The binder covers a mixed surface on its target, a TonB C-terminal domain-containing protein from Gammaproteobacteria: the exposed edge of a β-strand, a helix bearing both charged and hydrophobic side chains, and nearby loops. The binder is a 117-residue nanobody, numbered sequentially rather than by an antibody scheme. All structures and binding outcomes here are computed, not measured.

Target sequence: MLERTQRPRRKFISASTKEYKYASYMDAWRRKVERVGNLNYPKEAKRLNLSGSLRLDVALNKDGTINEITLRKSSGEKLLDDAAIKIVELAAPFSPFPENIENQVDVLHILRTWQFINNRSFR

Starting nanobody: EVQLVESGGGLVQPGGSLRLSCVGSGRIRIRPIMGWYRQAPGQEPEFLARITLIGKAEYADSVKGRFTISRDLAKSTVYLQMDYLKPEDTAVYYCNARGGGGDRDAWGQGTQVTVSS

Folding the sequences together gives this model.
Amino acid sequence: MLERTQRPRRKFISASTKEYKYASYMDAWRRKVERVGNLNYPKEAKRLNLSGSLRLDVALNKDGTINEITLRKSSGEKLLDDAAIKIVELAAPFSPFPENIENQVDVLHILRTWQFINNRSFR
Amino acid sequence: EVQLVESGGGLVQPGGSLRLSCVGSGRIRIRPIMGWYRQAPGQEPEFLARITLIGKAEYADSVKGRFTISRDLAKSTVYLQMDYLKPEDTAVYYCNARGGGGDRDAWGQGTQVTVSS
């Protein structure tokens, strides 16, 4: 009897990813998160003039919903770390995987360093 | 392979309070939906509360107004504040991380809460 795998096919991508289908997907994903983050820039971070960067691993399901978020590197400020995670949730759901990704990948991990810059810009 | 660890259980008198904590082992992993369940001996597991990434909470009627779920996203920790405890709240309390994308739910080993005079 074949045992059904409980291990989804996972792919990890980042800004260094050159394969077009993944780079294109990540670019669209990034633009949405940046837009949402700039529209929802945390008011307390603005008031306190906080800046910083953190690295997130955002895992997506095939339907574009969030599977899991891993905080790979903290900004050192709980407020900024929490804000980045909430921005990603607010931006969800993302686009479903296009067919050429969906056929190969069950969970797509997008690794990116996010920055809160000069109390005004999230990128 | 997410491992969840509950803590904060113990013996408390009726009317008392306890705060349960649930933390993920290893790298900080944040699942969109986290929750609490309990199971008394010989009973089916009972849903108590769940919370989303943005902090939207949902409660079972049996605990609404007495229990409060919260989470610290960057620490991957979920809390259950339990107030006005009654003997019928006696159970093993479990933390849950909802699965998705073919992943199973993750469960902790449980923490005993006993409400007794």
């Amino acid at each position: 009897m074949l045992e059904r795998t409980q291990r989804p096919r996972r792919k990890f991508i980042s800004a260094s990813t050159k394969e077009y289908k993944y780079a294109s997907y990540m670019d669209a994903w990034r633009r949405k998160v940046e837009r949402v983050g700039n529209l929802n820039y945390p008011k307390e971070a603005k008031r306190l003039n906080l800046s910083g960067s953190l690295r997130l691993d955002v895992a997506l399901n095939k339907d574009g919903t969030i599977n899991e978020i891993t905080l790979r590197k903290s900004s050192g400020e709980k407020l900024l770390d929490d804000a980045a995670i909430k921005i990603v949730e607010l931006a969800a759901p993302f686009s479903p995987f296009p067919e050429n990704i969906e056929n190969q990948v069950d969970v797509l991990h997008i690794l990116r360093t996010w920055q809160f810059i000069n109390n005004r810009s999230f990128r | 392979e997410v491992q969840l660890v509950e803590s904060g259980g113990g013996l408390v008198q009726p009317g008392g309070s306890l705060r349960l904590s649930c933390v993920g082992s290893g790298r900080i992993r944040i699942r969109p939906i986290m929750g609490w369940y309990r199971q008394a001996p010989g009973q089916e597991p009972e849903f108590l509360a769940r919370i989303t990434l943005i902090g939207k909470a949902e409660y079972a009627d049996s605990v609404k107004g007495r229990f409060t779920i919260s989470r610290d996203l960057a620490k991957s920790t979920v809390y259950l504040q339990m107030d006005y405890l009654k003997p019928e709240d006696t159970a093993v309390y479990y933390c849950n991380a909802r699965g998705g994308g073919g992943d199973r739910d993750a469960w902790g080993q449980g923490t005993q809460v006993t409400v007794s005079s």

Each trial is compared with the reference, meaning the best design up to that point.

## Trial 1: position 54

Does the nanobody mutation p.Ile54Leu improve binding to the target?

Prediction: Yes, a large improvement. In CDR2, Ile54 touches only Glu89 of the target helix, whereas leucine also reaches Lys86 and Leu90. Moving the side-chain branch farther from the backbone seems to fit the same hydrophobic bulk better against the helix. Leu54 is carried forward.

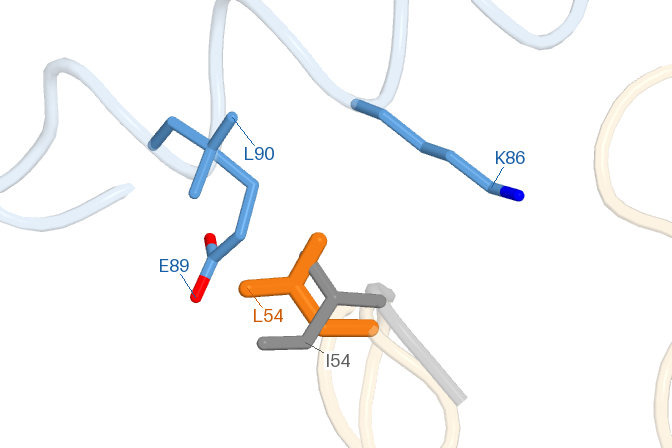
The p.Ile54Leu mutation, with the old side chain in gray, the new one in orange, and target Lys86, Glu89 and Leu90 in blue. The close-ups each come from a single predicted structure, whose polar contacts are dashed; the text goes by what most predictions agree on, which may be fewer bonds.

## Trial 2: positions 32 and 102

What would you expect p.Pro32Glu with p.Gly102Thr to do to binding strength?

Prediction: Probably weaken it greatly. Pro32 in CDR1 rests against target Ile66 and Asn67, while Gly102 in CDR3 only grazes target Pro8. The variant cannot be placed reliably on the target. Losing proline's rigidity, adding a charge or restricting a flexible glycine could each be responsible.

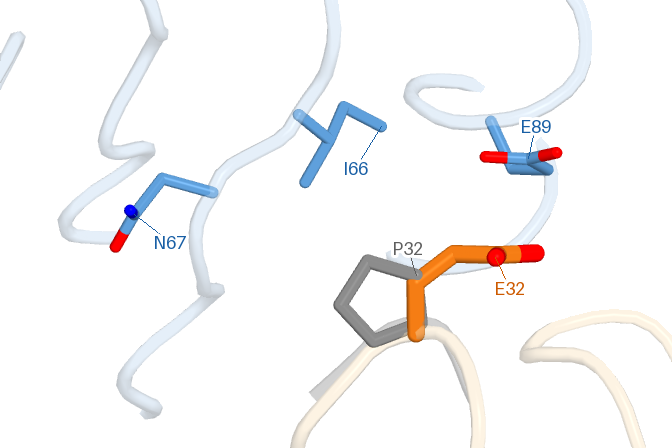
The p.Pro32Glu mutation, overlaid on the reference pose near target Ile66, Asn67 and Glu89.

## Trial 3: position 28

Does the p.Ile28Thr variant bind better or worse than the reference?

Prediction: Much worse. Both CDR1 residues touch target Leu71 and form a backbone hydrogen bond with it. Nearby, however, binder Arg27 loses contact with target Thr70 and Arg72, and binder Arg31 no longer lies against target Glu68. The smaller, more polar threonine may change how the loop sits.

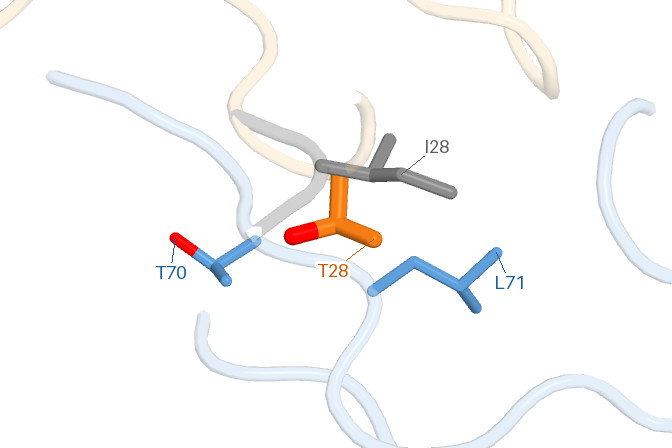
The p.Ile28Thr mutation beside target Thr70 and Leu71.

## Trial 4: position 29

How would you characterise the outcome of p.Arg29Lys?

Prediction: Impaired binding. In the reference, Arg29 of CDR1 lies along target Glu68 and forms a salt bridge with it. Lysine keeps the contact but here misses the bridge, and a salt bridge between binder Arg104 and target Glu3, gained in trial 1, also disappears. Either loss could contribute.

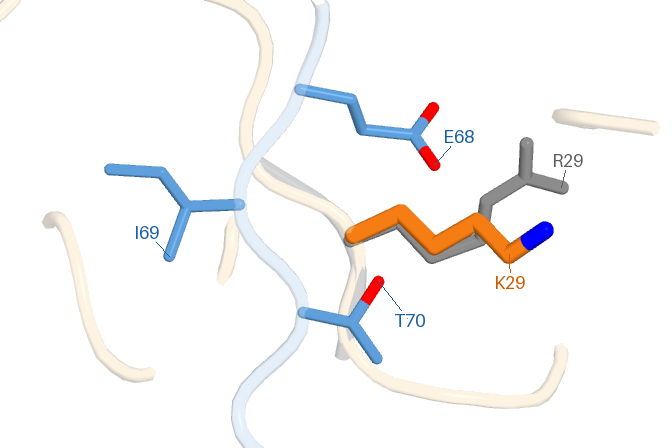
The p.Arg29Lys mutation beside target Glu68, Ile69 and Thr70.

## Trial 5: position 30

Say we engineer p.Ile30Phe into the binder. Gain, loss, or no real change?

Prediction: A large loss. Ile30 in CDR1 pairs its backbone with target Ile69 and nestles against target Ile69 and Ile85. Phenylalanine keeps all of this, so the contacts do not explain the result. Its rigid ring may be too bulky for this hydrophobic spot between strand and helix.

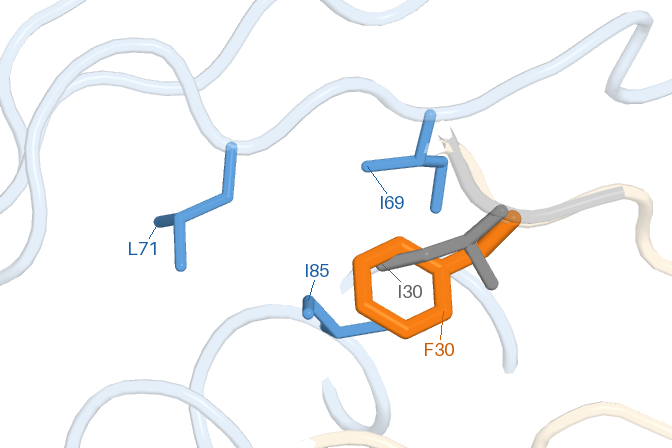
The p.Ile30Phe mutation among target Ile69, Leu71 and Ile85.

## Trial 6: positions 29 and 53

If p.Arg29Glu and p.Leu53Phe are the only differences from the reference, does binding remain the same?

Prediction: No, it decreases sharply. No dependable bound arrangement emerges. Glutamate replaces the arginine paired with target Glu68, which could turn attraction into repulsion, while phenylalanine enlarges a CDR2 side chain resting on target Glu89. Their effects cannot be separated.

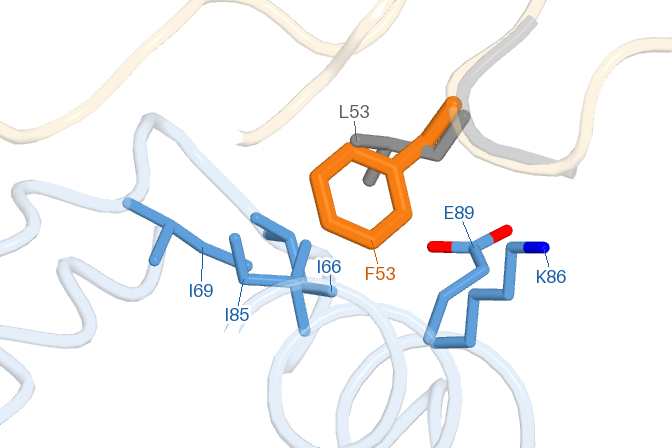
The p.Leu53Phe mutation, overlaid on the reference pose near target Ile66, Ile69, Ile85, Lys86 and Glu89.

## Trial 7: position 54

Does p.Leu54Trp represent an improvement in binding?

Prediction: No, a large regression. Tryptophan still meets target Glu89 and Leu90 but gives up leucine's contact with Lys86, and binder Arg104 loses its salt bridge to target Glu3. The broad, flat ring apparently follows the helix surface less well than leucine does.

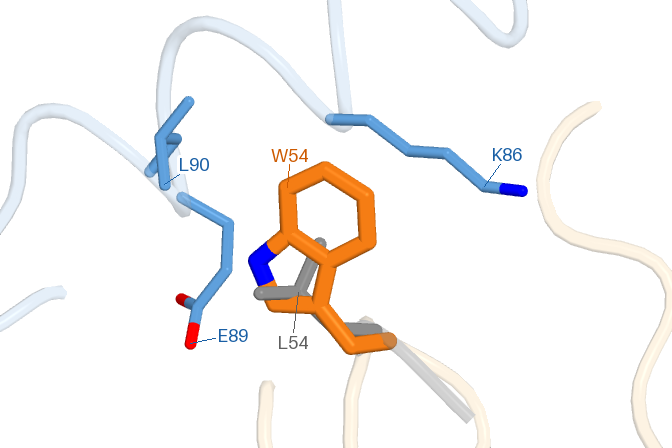
The p.Leu54Trp mutation beside target Lys86, Glu89 and Leu90.

## Trial 8: position 53

What, if anything, should p.Leu53Lys do to the strength of binding?

Prediction: Probably weaken it severely. Binder Leu53 leans on target Glu89, so a positive charge might look attractive, yet the variant has no trustworthy placement. Target isoleucines also lie nearby, and a charged amine may be costly to bury in such hydrophobic surroundings.

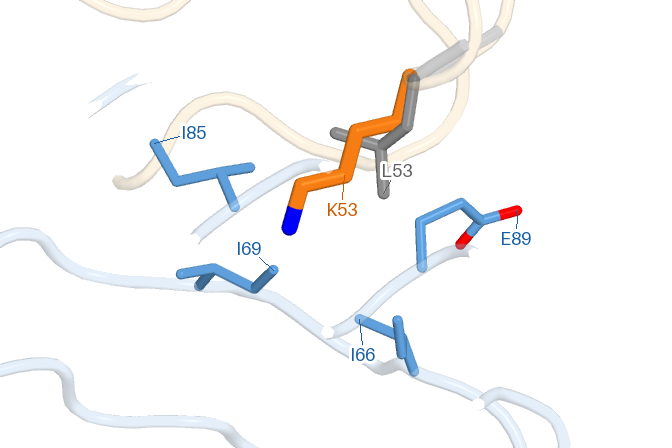
The p.Leu53Lys mutation, overlaid on the reference pose near target Ile66, Ile69, Ile85 and Glu89.

## Trial 9: positions 29 and 54

Does a variant with p.Arg29Asn and p.Leu54His bind better or worse than the reference?

Prediction: Worse; binding drops steeply. Neutral asparagine cannot reproduce arginine's salt bridge to target Glu68, and histidine puts a polar ring where leucine covers target Lys86, Glu89 and Leu90. Both could hurt, but the modelled complex is too uncertain to show new contacts.

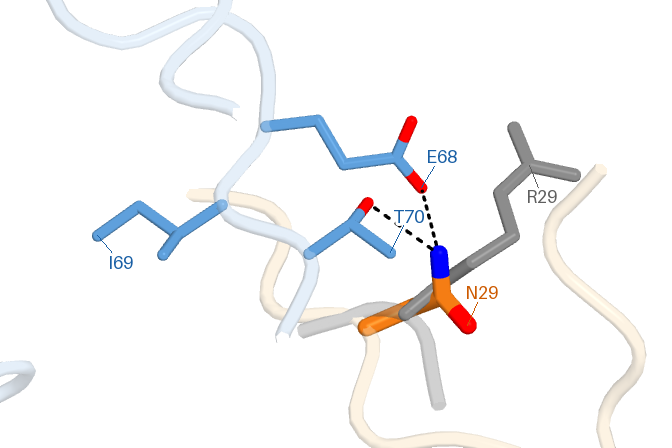
The p.Arg29Asn mutation near target Glu68, Ile69 and Thr70.

## Trial 10: position 54

What is the binding outcome of p.Leu54Val?

Prediction: Strongly impaired binding. Valine retains target Glu89 but loses Lys86 and Leu90. Like the original isoleucine, it branches right beside the backbone, and it makes the same limited contact. This suggests that reach and shape matter here as well as hydrophobicity.

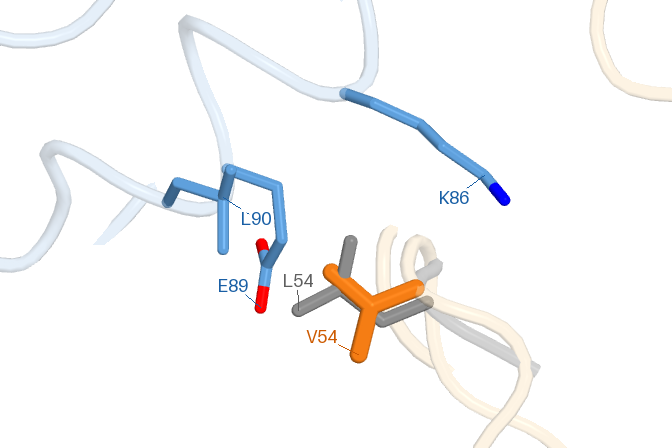
The p.Leu54Val mutation beside target Lys86, Glu89 and Leu90.

## Trial 11: position 101

Suppose the binder carries p.Gly101Glu. Gain, loss, or no real change?

Prediction: A large loss. Glutamate preserves glycine's backbone hydrogen bond to target Asn61 and adds close contact with that residue, but binder Gly100 loses its backbone hydrogen bond to target Asn67. Glycine's flexibility at position 101 may let CDR3 engage both asparagines at once.

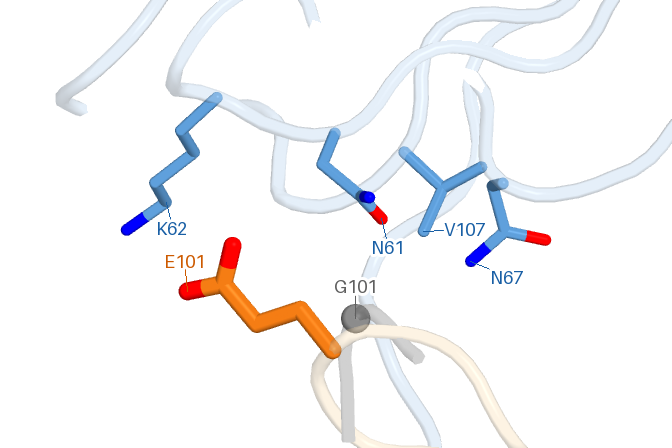
The p.Gly101Glu mutation near target Asn61, Lys62, Asn67 and Val107.

## Trial 12: positions 28 and 100

With p.Ile28Thr and p.Gly100Ser as the only changes, does binding stay the same?

Prediction: No, it increases. Thr28 keeps isoleucine's contacts with target Leu71. Ser100 keeps the backbone hydrogen bond to target Asn67 and adds a hydrogen bond to target Asn61. Meanwhile, binder Arg27, Pro32 and Arg104 lose contacts with target Arg72, Asn67 and Glu3, respectively.

Because p.Ile28Thr alone fares much worse against the same reference in trial 3, serine probably supplies the gain, perhaps by anchoring CDR3 through its small hydroxyl group. It is never tested without Thr28, and both mutations are carried forward.

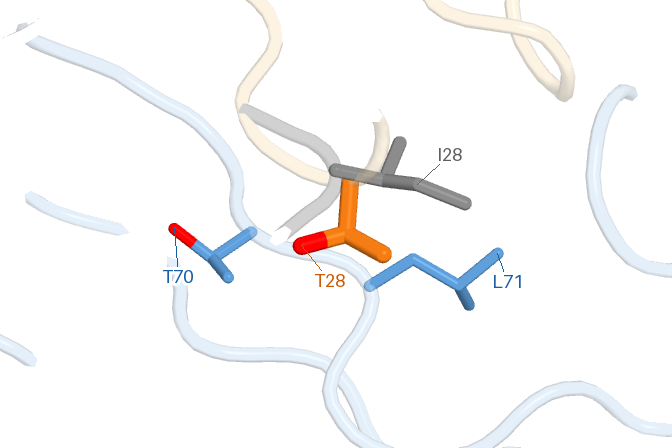
The p.Ile28Thr mutation next to target Thr70 and Leu71.

## Trial 13: position 58

Is p.Glu58Asn an improvement in binding to the target?

Prediction: Yes, an improvement. Neither residue at this CDR2 position makes lasting contact with the target, so direct interactions offer no explanation. Binder Pro32 does regain contact with target Asn67, which may reflect an indirect effect. Asn58 joins the reference.

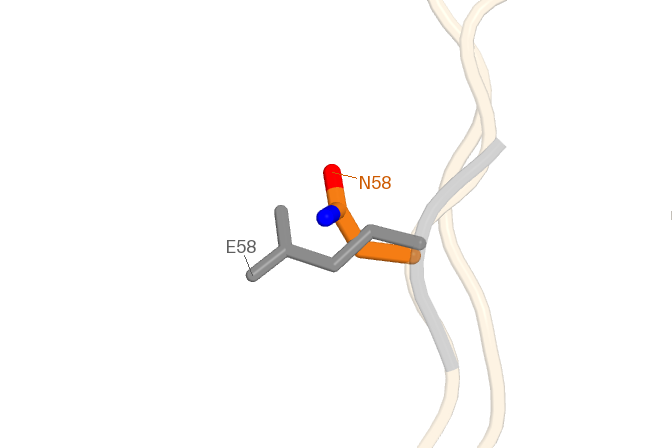
The p.Glu58Asn mutation, with no target residue close enough to be drawn.

## Trial 14: positions 30 and 53

How would you expect p.Ile30Thr with p.Leu53Ala to affect binding strength?

Prediction: Probably weaken it greatly. In the reference, the side chains of binder Ile30 and Leu53 sit against target Ile85 and Glu89, respectively. With the first made polar and the second shortened, no convincing complex forms in the calculation. Lost hydrophobic contact is a plausible cause, though neither mutation is isolated.

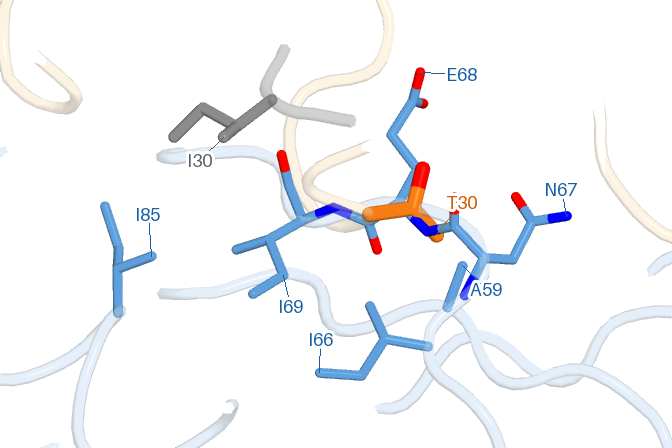
The p.Ile30Thr mutation, overlaid on the reference pose near target residues including Ile66, Ile69 and Ile85.

## Trial 15: positions 100 and 103

Is binding better or worse with p.Ser100Pro and p.Asp103Ser?

Prediction: Far worse. Proline, which lacks both a hydroxyl and a backbone NH, touches target Asn67 but loses serine's hydrogen bonds to Asn61 and Asn67. Ser103 gives up aspartate's salt bridge to target Arg10 and its hydrogen bond to Asn67. Binder Gly101 also loses its bond to target Asn61. The collapse of this polar network probably explains the drop, with each mutation's share unknown.

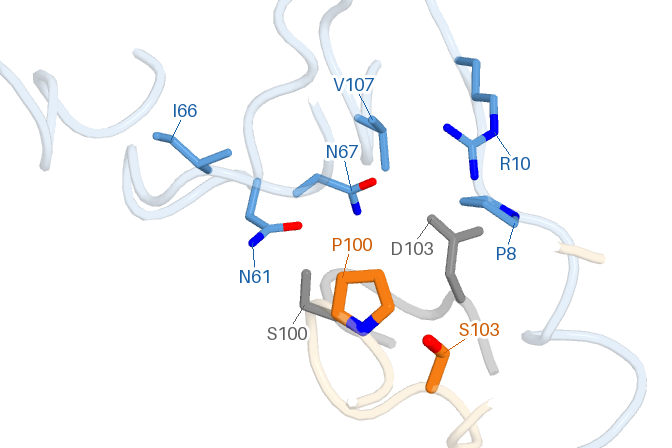
The p.Ser100Pro and p.Asp103Ser mutations near target residues including Arg10, Asn61 and Asn67.

## Trial 16: position 29

How would you describe the binding outcome of p.Arg29Asn alone?

Prediction: Impaired binding. Asparagine still touches target Glu68 but, being uncharged, forfeits arginine's salt bridge. Binder Arg27 also comes close to target Arg72, so a lost attraction may be compounded by repulsion between positive charges.

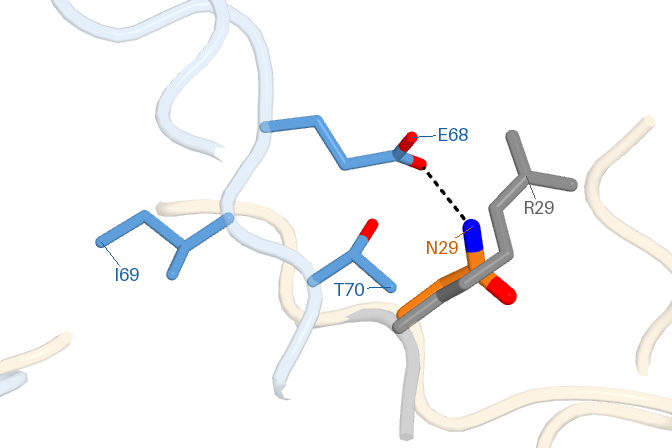
The p.Arg29Asn mutation beside target Glu68, Ile69 and Thr70.

## Trial 17: position 29

Say we put p.Arg29Lys into the current reference. Gain, loss, or no real change?

Prediction: No real change. Unlike in trial 4, lysine preserves both the contact and the salt bridge with target Glu68, and this reference has no bridge from binder Arg104 to lose. The cost of a conservative swap seems to depend on its surroundings. Arg29 stays.

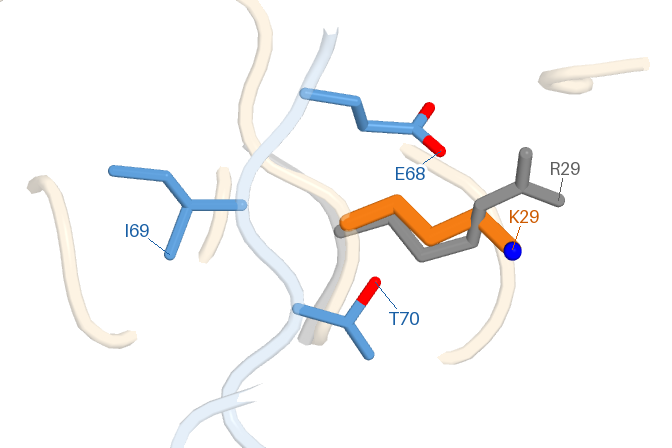
The p.Arg29Lys mutation next to target Glu68, Ile69 and Thr70.

## Which design is best overall?

The design carrying p.Ile28Thr, p.Ile54Leu, p.Glu58Asn and p.Gly100Ser is predicted to bind far better than the starting nanobody, and its interface is modelled with confidence.

Final sequence: EVQLVESGGGLVQPGGSLRLSCVGSGRTRIRPIMGWYRQAPGQEPEFLARITLLGKANYADSVKGRFTISRDLAKSTVYLQMDYLKPEDTAVYYCNARGSGGDRDAWGQGTQVTVSS

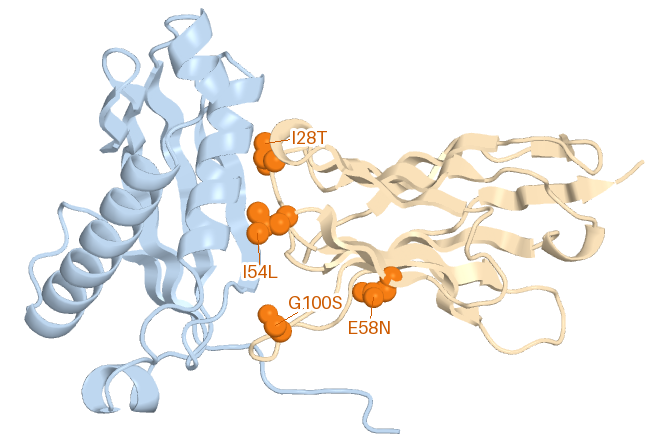
The whole final complex, with the target in pale blue, the binder in pale orange and the side chains that differ from the start as orange spheres.

## What does this target want from a binder?

Along the strand edge, the predictions favor backbone pairing from binder positions 28 and 30 to target Leu71 and Ile69, with isoleucine at 30. Position 29 does best with a positive side chain that bridges to target Glu68, as binder Arg31 also does. Threonine at 28 is favored only alongside Ser100.

On the helix, they favor leucines at binder positions 53 and 54, the latter spanning target Lys86, Glu89 and Leu90. The binder's framework residues Asp72, Leu73 and Ala74 also meet this helix but remain untested.

In CDR3, they favor small or polar residues, Ser100, Gly101 and Asp103, which together engage target Asn61, Asn67 and Arg10. Away from the contact surface, binder Asn58 is preferred to glutamate for unclear reasons.

The predictions argue against aromatic bulk at binder positions 30 and 54, branching beside the backbone at 54, lysine at 53, glutamate at 101 and loss of the positive charge at 29.